Scientist: The target is the nucleoid-associated protein of Hydrogenobacter thermophilus, possibly just one domain of it: MNIAELIKSLKGFEGLLESLKDELRQRREMIQKDDLTIVFNGLGEVLEIKCSQDVKFGDIRNTLMELLNQAQDISRDMMMQAIKKRFGGILGF

The starting binder is an antibody Fv: VH: EVQLVESGGGLVKPGGSLKLSCAASGFTFSEYDMSWVRQSPEKRLEWVAEVAPFGSEKYYPDTLTGRFTISRDNAKNTLYLEMTSLRSEDTAMYYCASNVNGTIYWGQGTLVTVSA VL: DIVMTQSPSSLAVSVGEKVTMSCRSSQSLSFFINGLIMLAWFQQKPGQSPKMLIYWANIRASGVPDRFTGSGSGTDFTLTISSVQAEDLAVYYCKQTLNQNTFGGGTKLEIK

Predicted structure:
């Protein structure tokens, strides 16, 4: 392998990582329970927390924790699948 | 010991619906992708669907759109395939499968027959 | 959509003979970023579910005897059984995993 081929391989890998990050950042997912709505992306970034009416924090604390944990689970699914798609079904799936 | 056991197959008329189940044991079900693969009477193998560990990401081949829905219930360690608008070409043995730590496990399959 | 074509559709050999079978893809299965060849071989014995033999074109899965050898690159792939045993009676499938998982039509191996 010559130096030009090595450089091309490294640039391809960097482009793949940028493509991965861009795909995940552009995803918009919304989950909702009771009056709460969470909007987040595939990088696990919470973009918005909405509440449809005035509520006390103590009244929504458990629902908020549940939604934040659910958002992390969904983001992990999105990340794992984006990685699998780019690196293939290595062992036949 | 990893085990996958399919159920819910049977005889159904064209246009009908059927929901398959796959009971999983012997591994932490919620950590692994799950897939459905079917085998026609002519022995052709076709990947049908895949679902990510938490059930939020689902994938289907471009040639099979709109009629099949994969899902999972991690509390019950169970994978599902809901099939609607069934056609004679959907007649096949349906397998669930998963790559668990580098080994691909398959169930024994459940037979779906679509016939007038 | 990547089309996988296997040949021959069937063959019969005696125990101890060498067998080769072919798999051709409609496009290269080499993934440009890591060079891995996204091709697997599966064995399905009568009345059983398929079992993976080979992945990445030439790596044997765990527990697979070394008489099974995968080779090839680009679009042309071969599975070789160096000395066939009676228990090798099966249908053999290739499968690509580069895009949307497609199987070949299979090669049926019979023992004379």
């Amino acid at each position: 392998m010559n130096i030009a081929e090595l450089i091309k391989s490294l640039k391809g890998f960097e482009g793949l990582l940028e493509s991965l990050k861009d795909e995940l950042r552009q995803r918009r997912e919304m989950i909702q329970k009771d009056d709460l709505t969470i909007v987040f992306n595939g990088l696990g970034e919470v973009l918005e927390i909405k509440c449809s009416q005035d509520v006390k924090f103590g009244d929504i604390r458990n629902t908020l924790m549940e939604l934040l944990n659910q958002a992390q689970d969904i983001s992990r699914d999105m990340m794992m699948q984006a990685i699998k798609k780019r690196f293939g079904g290595i062992l036949g799936f | 010991e990893v085990q996958l056991v399919e159920s819910g197959g049977g005889l159904v008329k064209p246009g009908g619906s059927l929901k398959l189940s796959c009971a999983a044991s012997g591994f932490t079900f919620s950590e692994y992708d799950m897939s459905w693969v079917r085998q026609s009477p002519e022995k052709r193998l076709e990947w049908v669907a895949e679902v990510a560990p938490f059930g939020s990401e689902k994938y289907y081949p471009d040639t099979l759109t709109g009629r099949f829905t994969i899902s999972r219930d991690n509390a019950k360690n169970t994978l599902y395939l809901e099939m609607t608008s069934l056609r004679s070409e959907d007649t096949a043995m349906y397998y669930c499968a998963s790559n668990v730590n580098g080994t691909i496990y398959w169930g024994q399959g459940t037979l779906v027959t679509v016939s007038a | 959509d990547i089309v996988m074509t296997q040949s021959p559709s069937s063959l019969a050999v005696s125990v101890g003979e060498k067998v080769t079978m072919s798999c051709r893809s409609s496009q290269s299965l080499s993934f440009f970023i890591n060079g891995l060849i996204m091709l697997a071989w599966f064995q399905q014995k009568p009345g059983q579910s398929p079992k993976m033999l080979i992945y990445w074109a030439n790596i044997r899965a765990s527990g697979v005897p070394d008489r099974f050898t995968g080779s090839g690159s680009g679009t042309d792939f071969t599975l070789t059984i160096s000395s066939v045993q009676a228990e090798d009676l099966a249908v053999y499938y290739c499968k690509q995993t580069l895009n949307q998982n497609t199987f070949g039509g299979g090669t049926k191996l019979e023992i004379k």

Where does it sit?

Colleague: Every structure and binding effect we discuss is computed, not measured. H: and L: mark the antibody's heavy and light chains, numbered sequentially along each, and unprefixed residues are the target's. CDR-H2 lies along a target helix around D77 and Q81, while H:D33 and H:E50 form salt bridges with K84. CDR-L1 reaches F13, L16, R86 and F87, and both chains meet the glycine-rich tail ending at F93. Each mutant is compared with the reference, the best design so far.

Scientist: Up, down or flat: what is predicted for binding with H:P53L?

Colleague: Down. This CDR-H2 proline only grazes D77, and the leucine mutant cannot be placed reliably on the target. Proline may matter for shaping the loop, which that faint contact would not reveal.

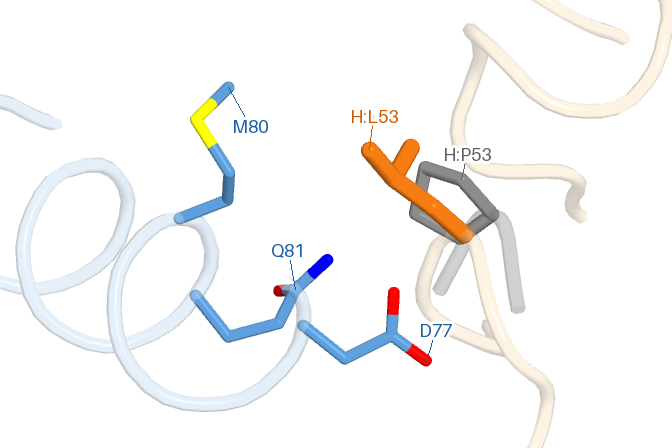
H:P53L laid onto the earlier pose near D77, M80 and Q81, with the old side chain gray, the new one orange and target residues blue. Throughout, dashed lines are the polar contacts of just the one model drawn; the text follows the consensus of the predictions, so the two can differ.

Scientist: How would you characterise the impact of H:S56T/L:I33F on the bound state?

Colleague: It is predicted to be destabilised. In the reference, H:S56 touches I74 and hydrogen-bonds to D77, while L:I33 nestles against F13, L16 and F87. Both replacements add bulk and could cause crowding, but the mutant's pose is too uncertain to tell.

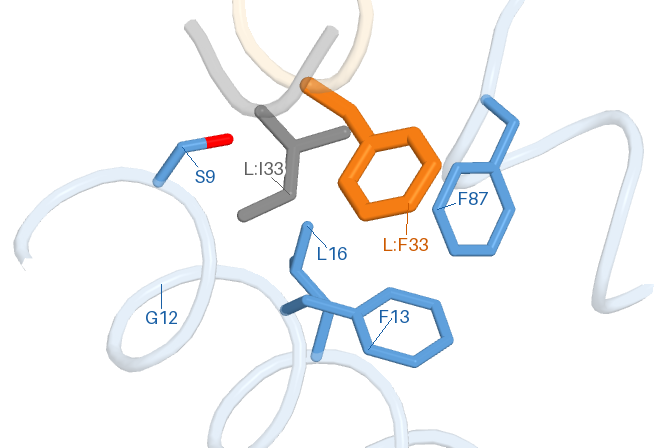
L:I33F with target residues S9, G12, F13, L16 and F87.

Scientist: I only have budget for mutants expected to improve binding. Does H:F54D/L:T97S qualify?

Colleague: It doesn't; predicted binding goes down. H:F54 lies across D73, R76 and D77, and L:T97 in CDR-L3 hydrogen-bonds to the G89 backbone. No dependable pose emerges. An aspartate beside D73 and D77 could be repelled, though the serine may contribute too.

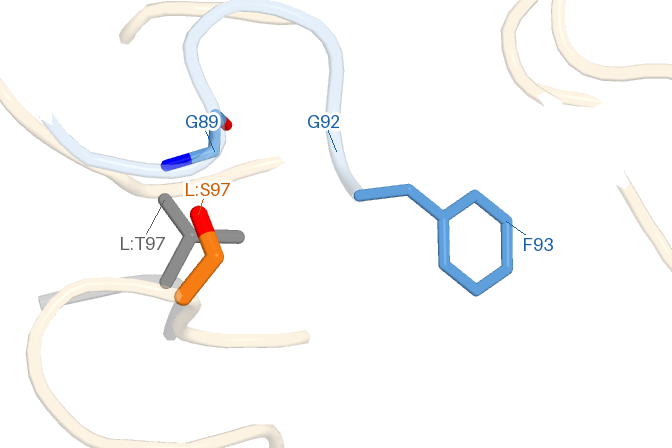
L:T97S laid onto the earlier pose, with G89, G92 and F93.

Scientist: Which way does H:D33F/L:F31Q move binding?

Colleague: Up, in the prediction, so it becomes the reference. In CDR-H1, H:F33 trades the salt bridge to K84 for contact with M80, Q81 and K84, whose hydrocarbon portions plausibly suit a ring. L:Q31 gives up the phenylalanine's contact with R86 and F87 and hydrogen-bonds to the K85 backbone. The pose shifts, and L:N34 gains a bond to the R86 backbone. Neither replacement can take sole credit.

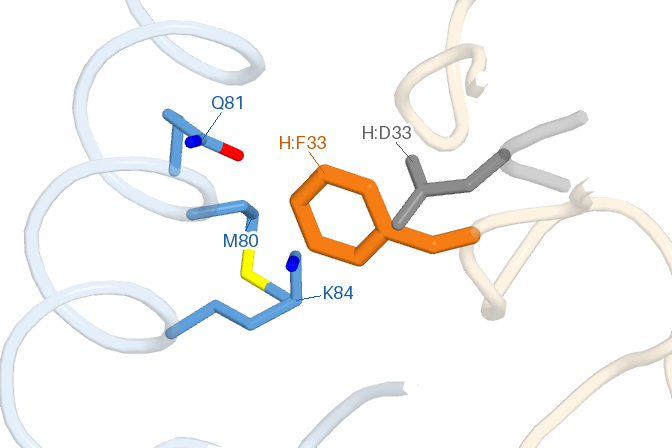
H:D33F with M80, Q81 and K84.

Scientist: What does L:Y55I do to the bound state?

Colleague: It is predicted to stabilise it, and we carry it forward. This framework tyrosine rests against I90 in the reference, whereas isoleucine meets G89. Elsewhere, H:F33 gains contact with G92, and H:S35 with F93. The smaller side chain may let the tail settle more closely between the chains.

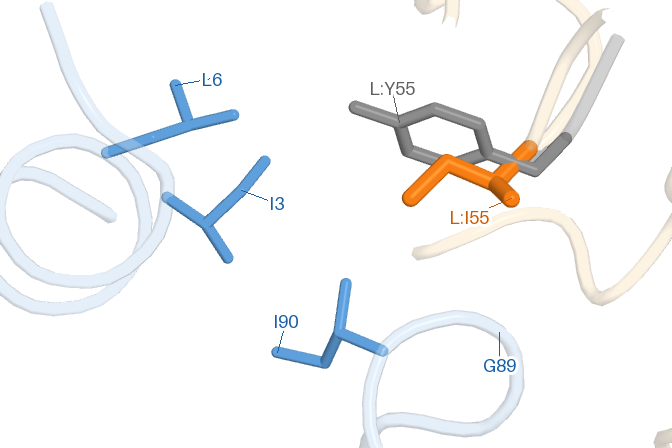
L:Y55I with I3, L6, G89 and I90.

Scientist: Does H:A97W/L:L36E earn a place in the budget?

Colleague: No, predicted binding falls sharply. At the base of CDR-H3, tryptophan only brushes F93, as alanine does. In CDR-L1, glutamate loses the leucine's contact with F87 and just skims I90. The pose moves, and H:S35 and H:V37 lose F93. Bulk near the target's terminus or charge in a greasy patch could be responsible.

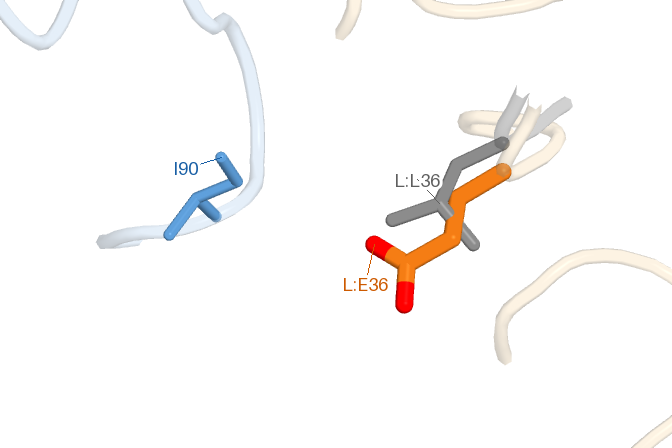
L:L36E near I90, with the old binder laid onto the new pose.

Scientist: Up, down or flat for H:F33I/H:E57P?

Colleague: Far down, by prediction. H:F33 now spans M80, K84, L91 and G92, while H:E57 pairs with R27 and touches D77 and M78. The mutant has no trustworthy pose. Isoleucine may cover less surface than the ring, and proline may distort CDR-H2.

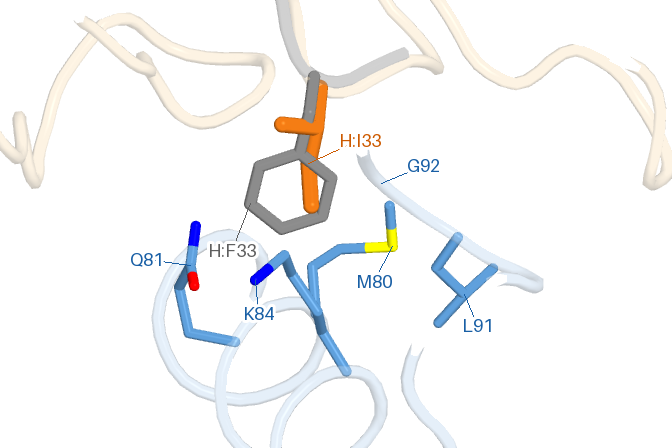
H:F33I with M80, Q81, K84, L91 and G92.

Scientist: How does the bound state respond to H:V100L?

Colleague: It is predicted to be essentially unaltered, so the reference stays. Neither side chain at this CDR-H3 position keeps in contact with the target. The neighbouring H:N99 picks up I90, without evident benefit.

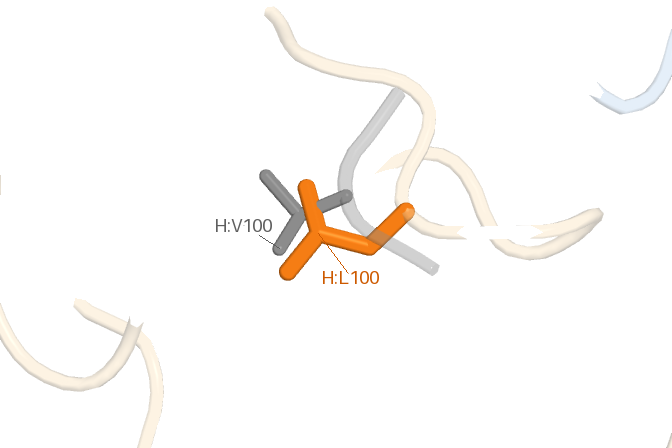
H:V100L, with no target residue close enough to be drawn.

Scientist: Is H:E57F/L:M38L worth paying for?

Colleague: It is; predicted binding goes up, making this the reference. H:F57 gives up the salt bridge to R27, keeps D77 and M78, and adds Q81. Removing a negative charge beside D77 and offering a ring to M78 could both help. In CDR-L1, L:L38 keeps the methionine's contact with G88 but loses F87. The gain belongs to the pair.

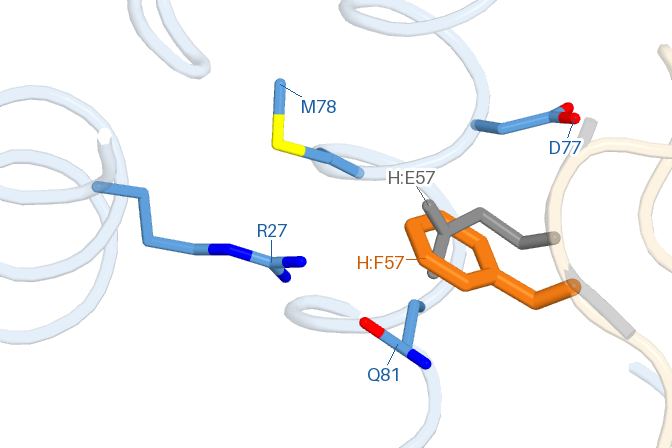
H:E57F with R27, D77, M78 and Q81.

Scientist: Where does binding go with H:F54D/L:I33E?

Colleague: Steeply down, the prediction says. The replacements remove the ring over D73, R76 and D77 and the isoleucine against L16 and R86, and no reliable pose remains. Aspartate at H:54 again accompanies a loss, which fits charge repulsion, but glutamate beside the nonpolar L16 is also suspect.

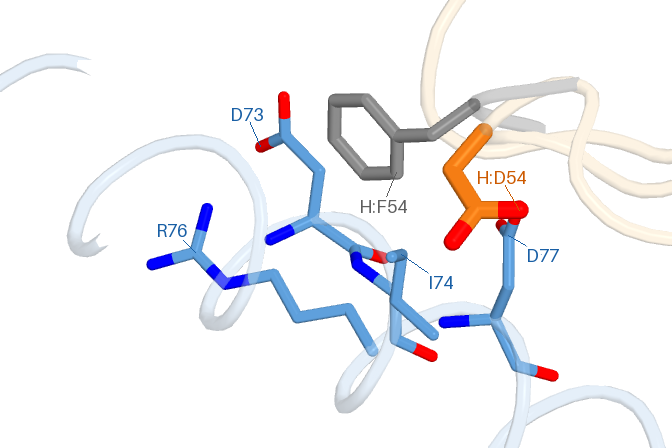
H:F54D laid onto the earlier pose, with D73, I74, R76 and D77.

Scientist: What is the impact of H:N101F on the bound state?

Colleague: Little or none is predicted. The CDR-H3 asparagine hardly reaches I3, while phenylalanine rests against it, and L:T97 gains a hydrogen bond to the F93 backbone. The contacts don't explain why this brings no gain. We keep the asparagine.

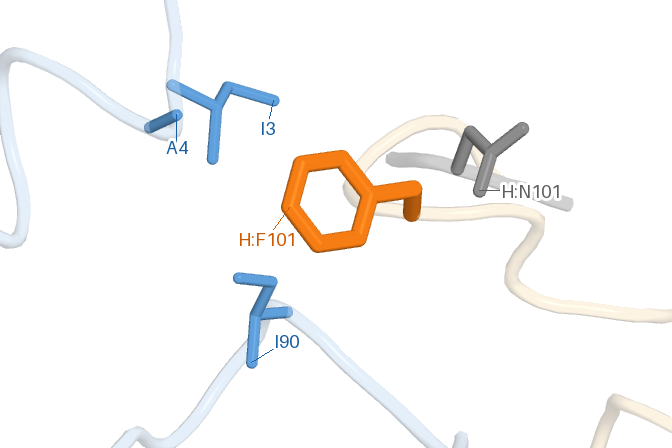
H:N101F with I3, A4 and I90.

Scientist: Does L:N34V/L:T97S qualify for the budget?

Colleague: It doesn't; predicted binding is flat. Valine exchanges the asparagine's hydrogen bond to the R86 backbone for contact with L16, R86 and F87, and L:Q31 loses its bond to K85. Serine, like threonine, only skims the tail. Nonpolar contact may offset the lost bonds.

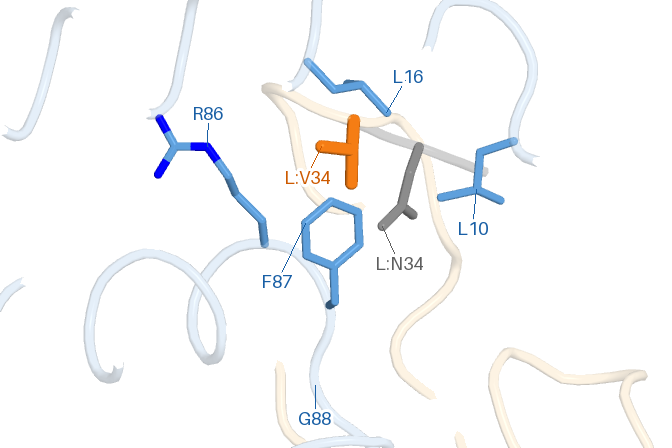
L:N34V with L10, L16, R86, F87 and G88.

Scientist: Up, down or flat with H:F54R?

Colleague: Flat, as predicted, so phenylalanine stays. Arginine preserves the contacts with D73, R76 and D77 and the backbone hydrogen bond to D77. It adds a salt bridge to D73 but brings positive charge near R76, and those effects may cancel. A long side chain can apparently stand in for the ring.

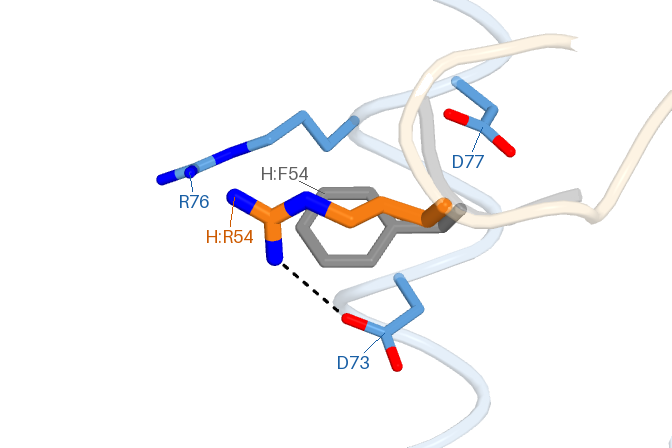
H:F54R with D73, R76 and D77.

Scientist: How does the bound state fare with H:S35P/H:S56L?

Colleague: It is predicted to be strongly destabilised. H:P35 still touches F93, and H:L56 keeps I74 and the backbone bond to D77, but the serine hydroxyl's bond to D77 is gone. The pose shifts, with H:F33 losing L91 and G92, and H:V37 losing F93. The missing hydroxyl could matter, as could proline straining the strand beside F93.

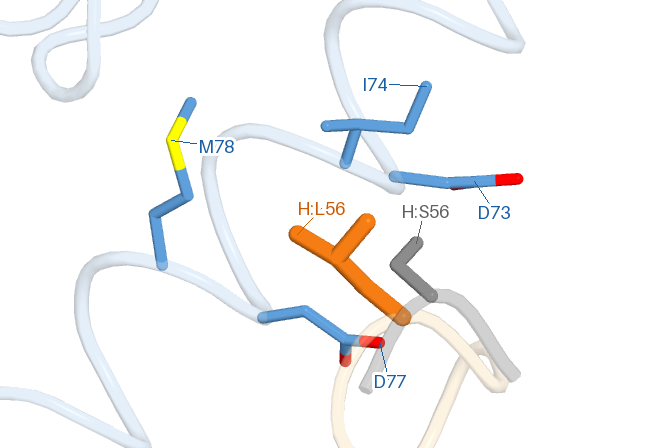
H:S56L with D73, I74, D77 and M78.

Scientist: Should I spend anything on H:P53E/L:I33S?

Colleague: No, predicted binding drops a long way. Glutamate loses the contact proline now makes with M80 and, despite a backbone hydrogen bond to D77, puts like charges together there. Serine scarcely reaches L16 and R86, which isoleucine covers. Either could hurt, and the loss with leucine at H:53 also suggests that proline's shape matters.

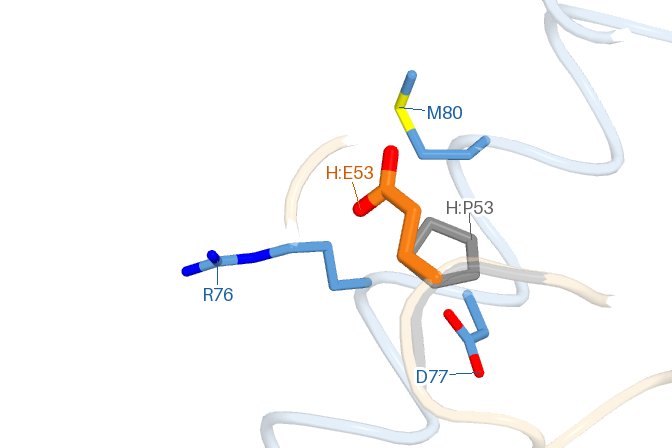
H:P53E with R76, D77 and M80.

Scientist: Which way does L:T97S go by itself?

Colleague: Predicted binding is flat, and the reference stays. Threonine grazes G89 and F93, and serine only F93, so the methyl group seems dispensable. That points toward H:F54D in their earlier joint loss, although the reference has changed since.

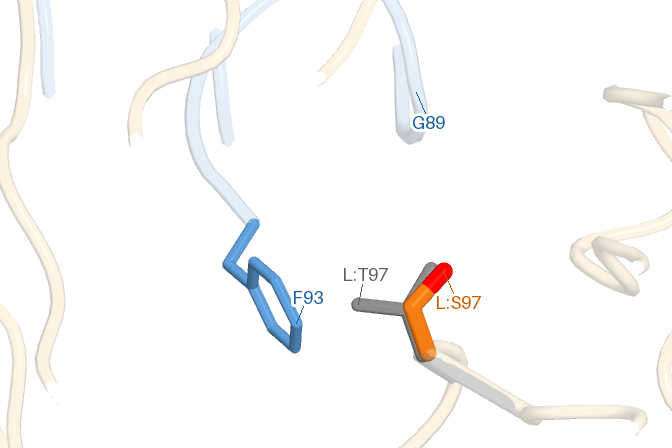
L:T97S with G89 and F93.

Scientist: And what does L:N34V alone do to the bound state?

Colleague: It is predicted to leave it about the same, so we don't adopt it. The hydrogen bond to the R86 backbone gives way to contact with L10 and L16. This position seems to accept either polar or nonpolar partners.

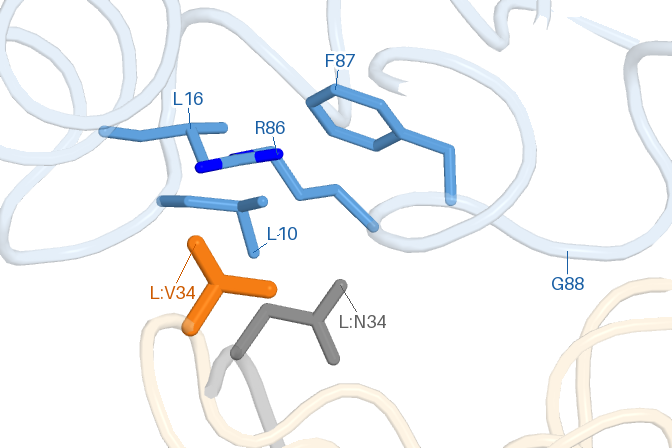
L:N34V with L10, L16, R86, F87 and G88.

Scientist: Does H:F33G/H:F54Y make the budget?

Colleague: It doesn't; predicted binding goes down. Glycine loses the ring's contacts with M80, K84, L91 and G92, and H:E50 loses its bond to the F93 backbone. Tyrosine keeps the phenylalanine's contacts and adds a hydrogen bond to R76. The missing ring at H:33 is the likelier cause, though neither replacement is tested alone.

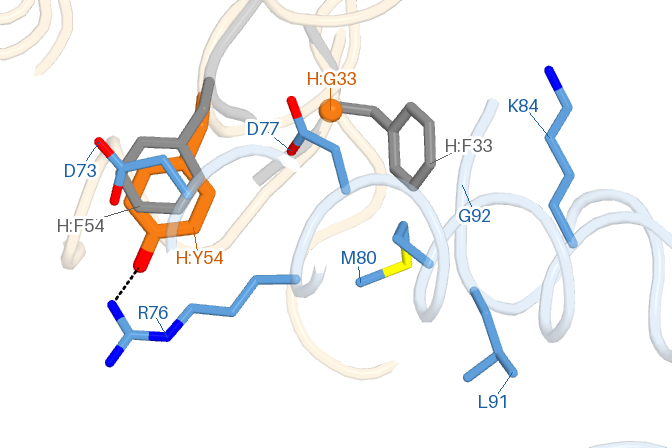
H:F33G/H:F54Y with D73, R76, D77, M80, K84, L91 and G92.

Scientist: So which design is best overall?

Colleague: The one carrying H:D33F/H:E57F/L:F31Q/L:M38L/L:Y55I. It is predicted to bind far better than the start, with a confidently modelled interface: VH: EVQLVESGGGLVKPGGSLKLSCAASGFTFSEYFMSWVRQSPEKRLEWVAEVAPFGSFKYYPDTLTGRFTISRDNAKNTLYLEMTSLRSEDTAMYYCASNVNGTIYWGQGTLVTVSA VL: DIVMTQSPSSLAVSVGEKVTMSCRSSQSLSQFINGLILLAWFQQKPGQSPKMLIIWANIRASGVPDRFTGSGSGTDFTLTISSVQAEDLAVYYCKQTLNQNTFGGGTKLEIK

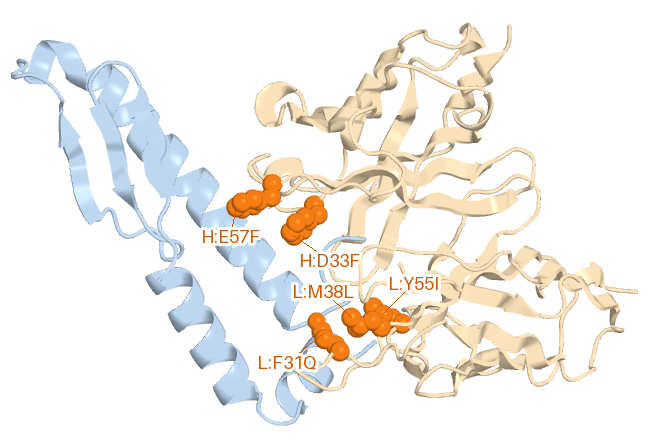
The final complex, with the target pale blue, the binder pale orange and side chains that differ from the start as orange spheres.

Scientist: What does this target want from a binder?

Colleague: Along the helix, the predictions favor phenylalanine at H:33 and H:57, even at the cost of salt bridges, though each arrives with a partner replacement. They favor proline at H:53, a large side chain such as phenylalanine or arginine at H:54, and a small serine at H:56 to hydrogen-bond with D77. H:E50 supplies the salt bridge to K84.

At the tail, they favor enclosing F93 between the chains, with small residues at H:35 and H:97 and a wall including H:V37, H:W47, H:I104, H:W106 and L:F103. Isoleucine is preferred to tyrosine at L:55. L:Q31, L:W56 and H:N99 offer hydrogen bonds to the target's backbone, while aliphatic residues at L:33, L:36 and L:38 cover L16, L10 and G88. L:34, L:97, H:100 and H:101 tolerate the replacements tried, without gain.

The predictions argue against acidic side chains near D73 and D77, polar replacements at L:33 and L:36, shrinking H:33, and bulk or new prolines around F93 and H:56. Those warnings come mostly from paired replacements, so each one is tentative.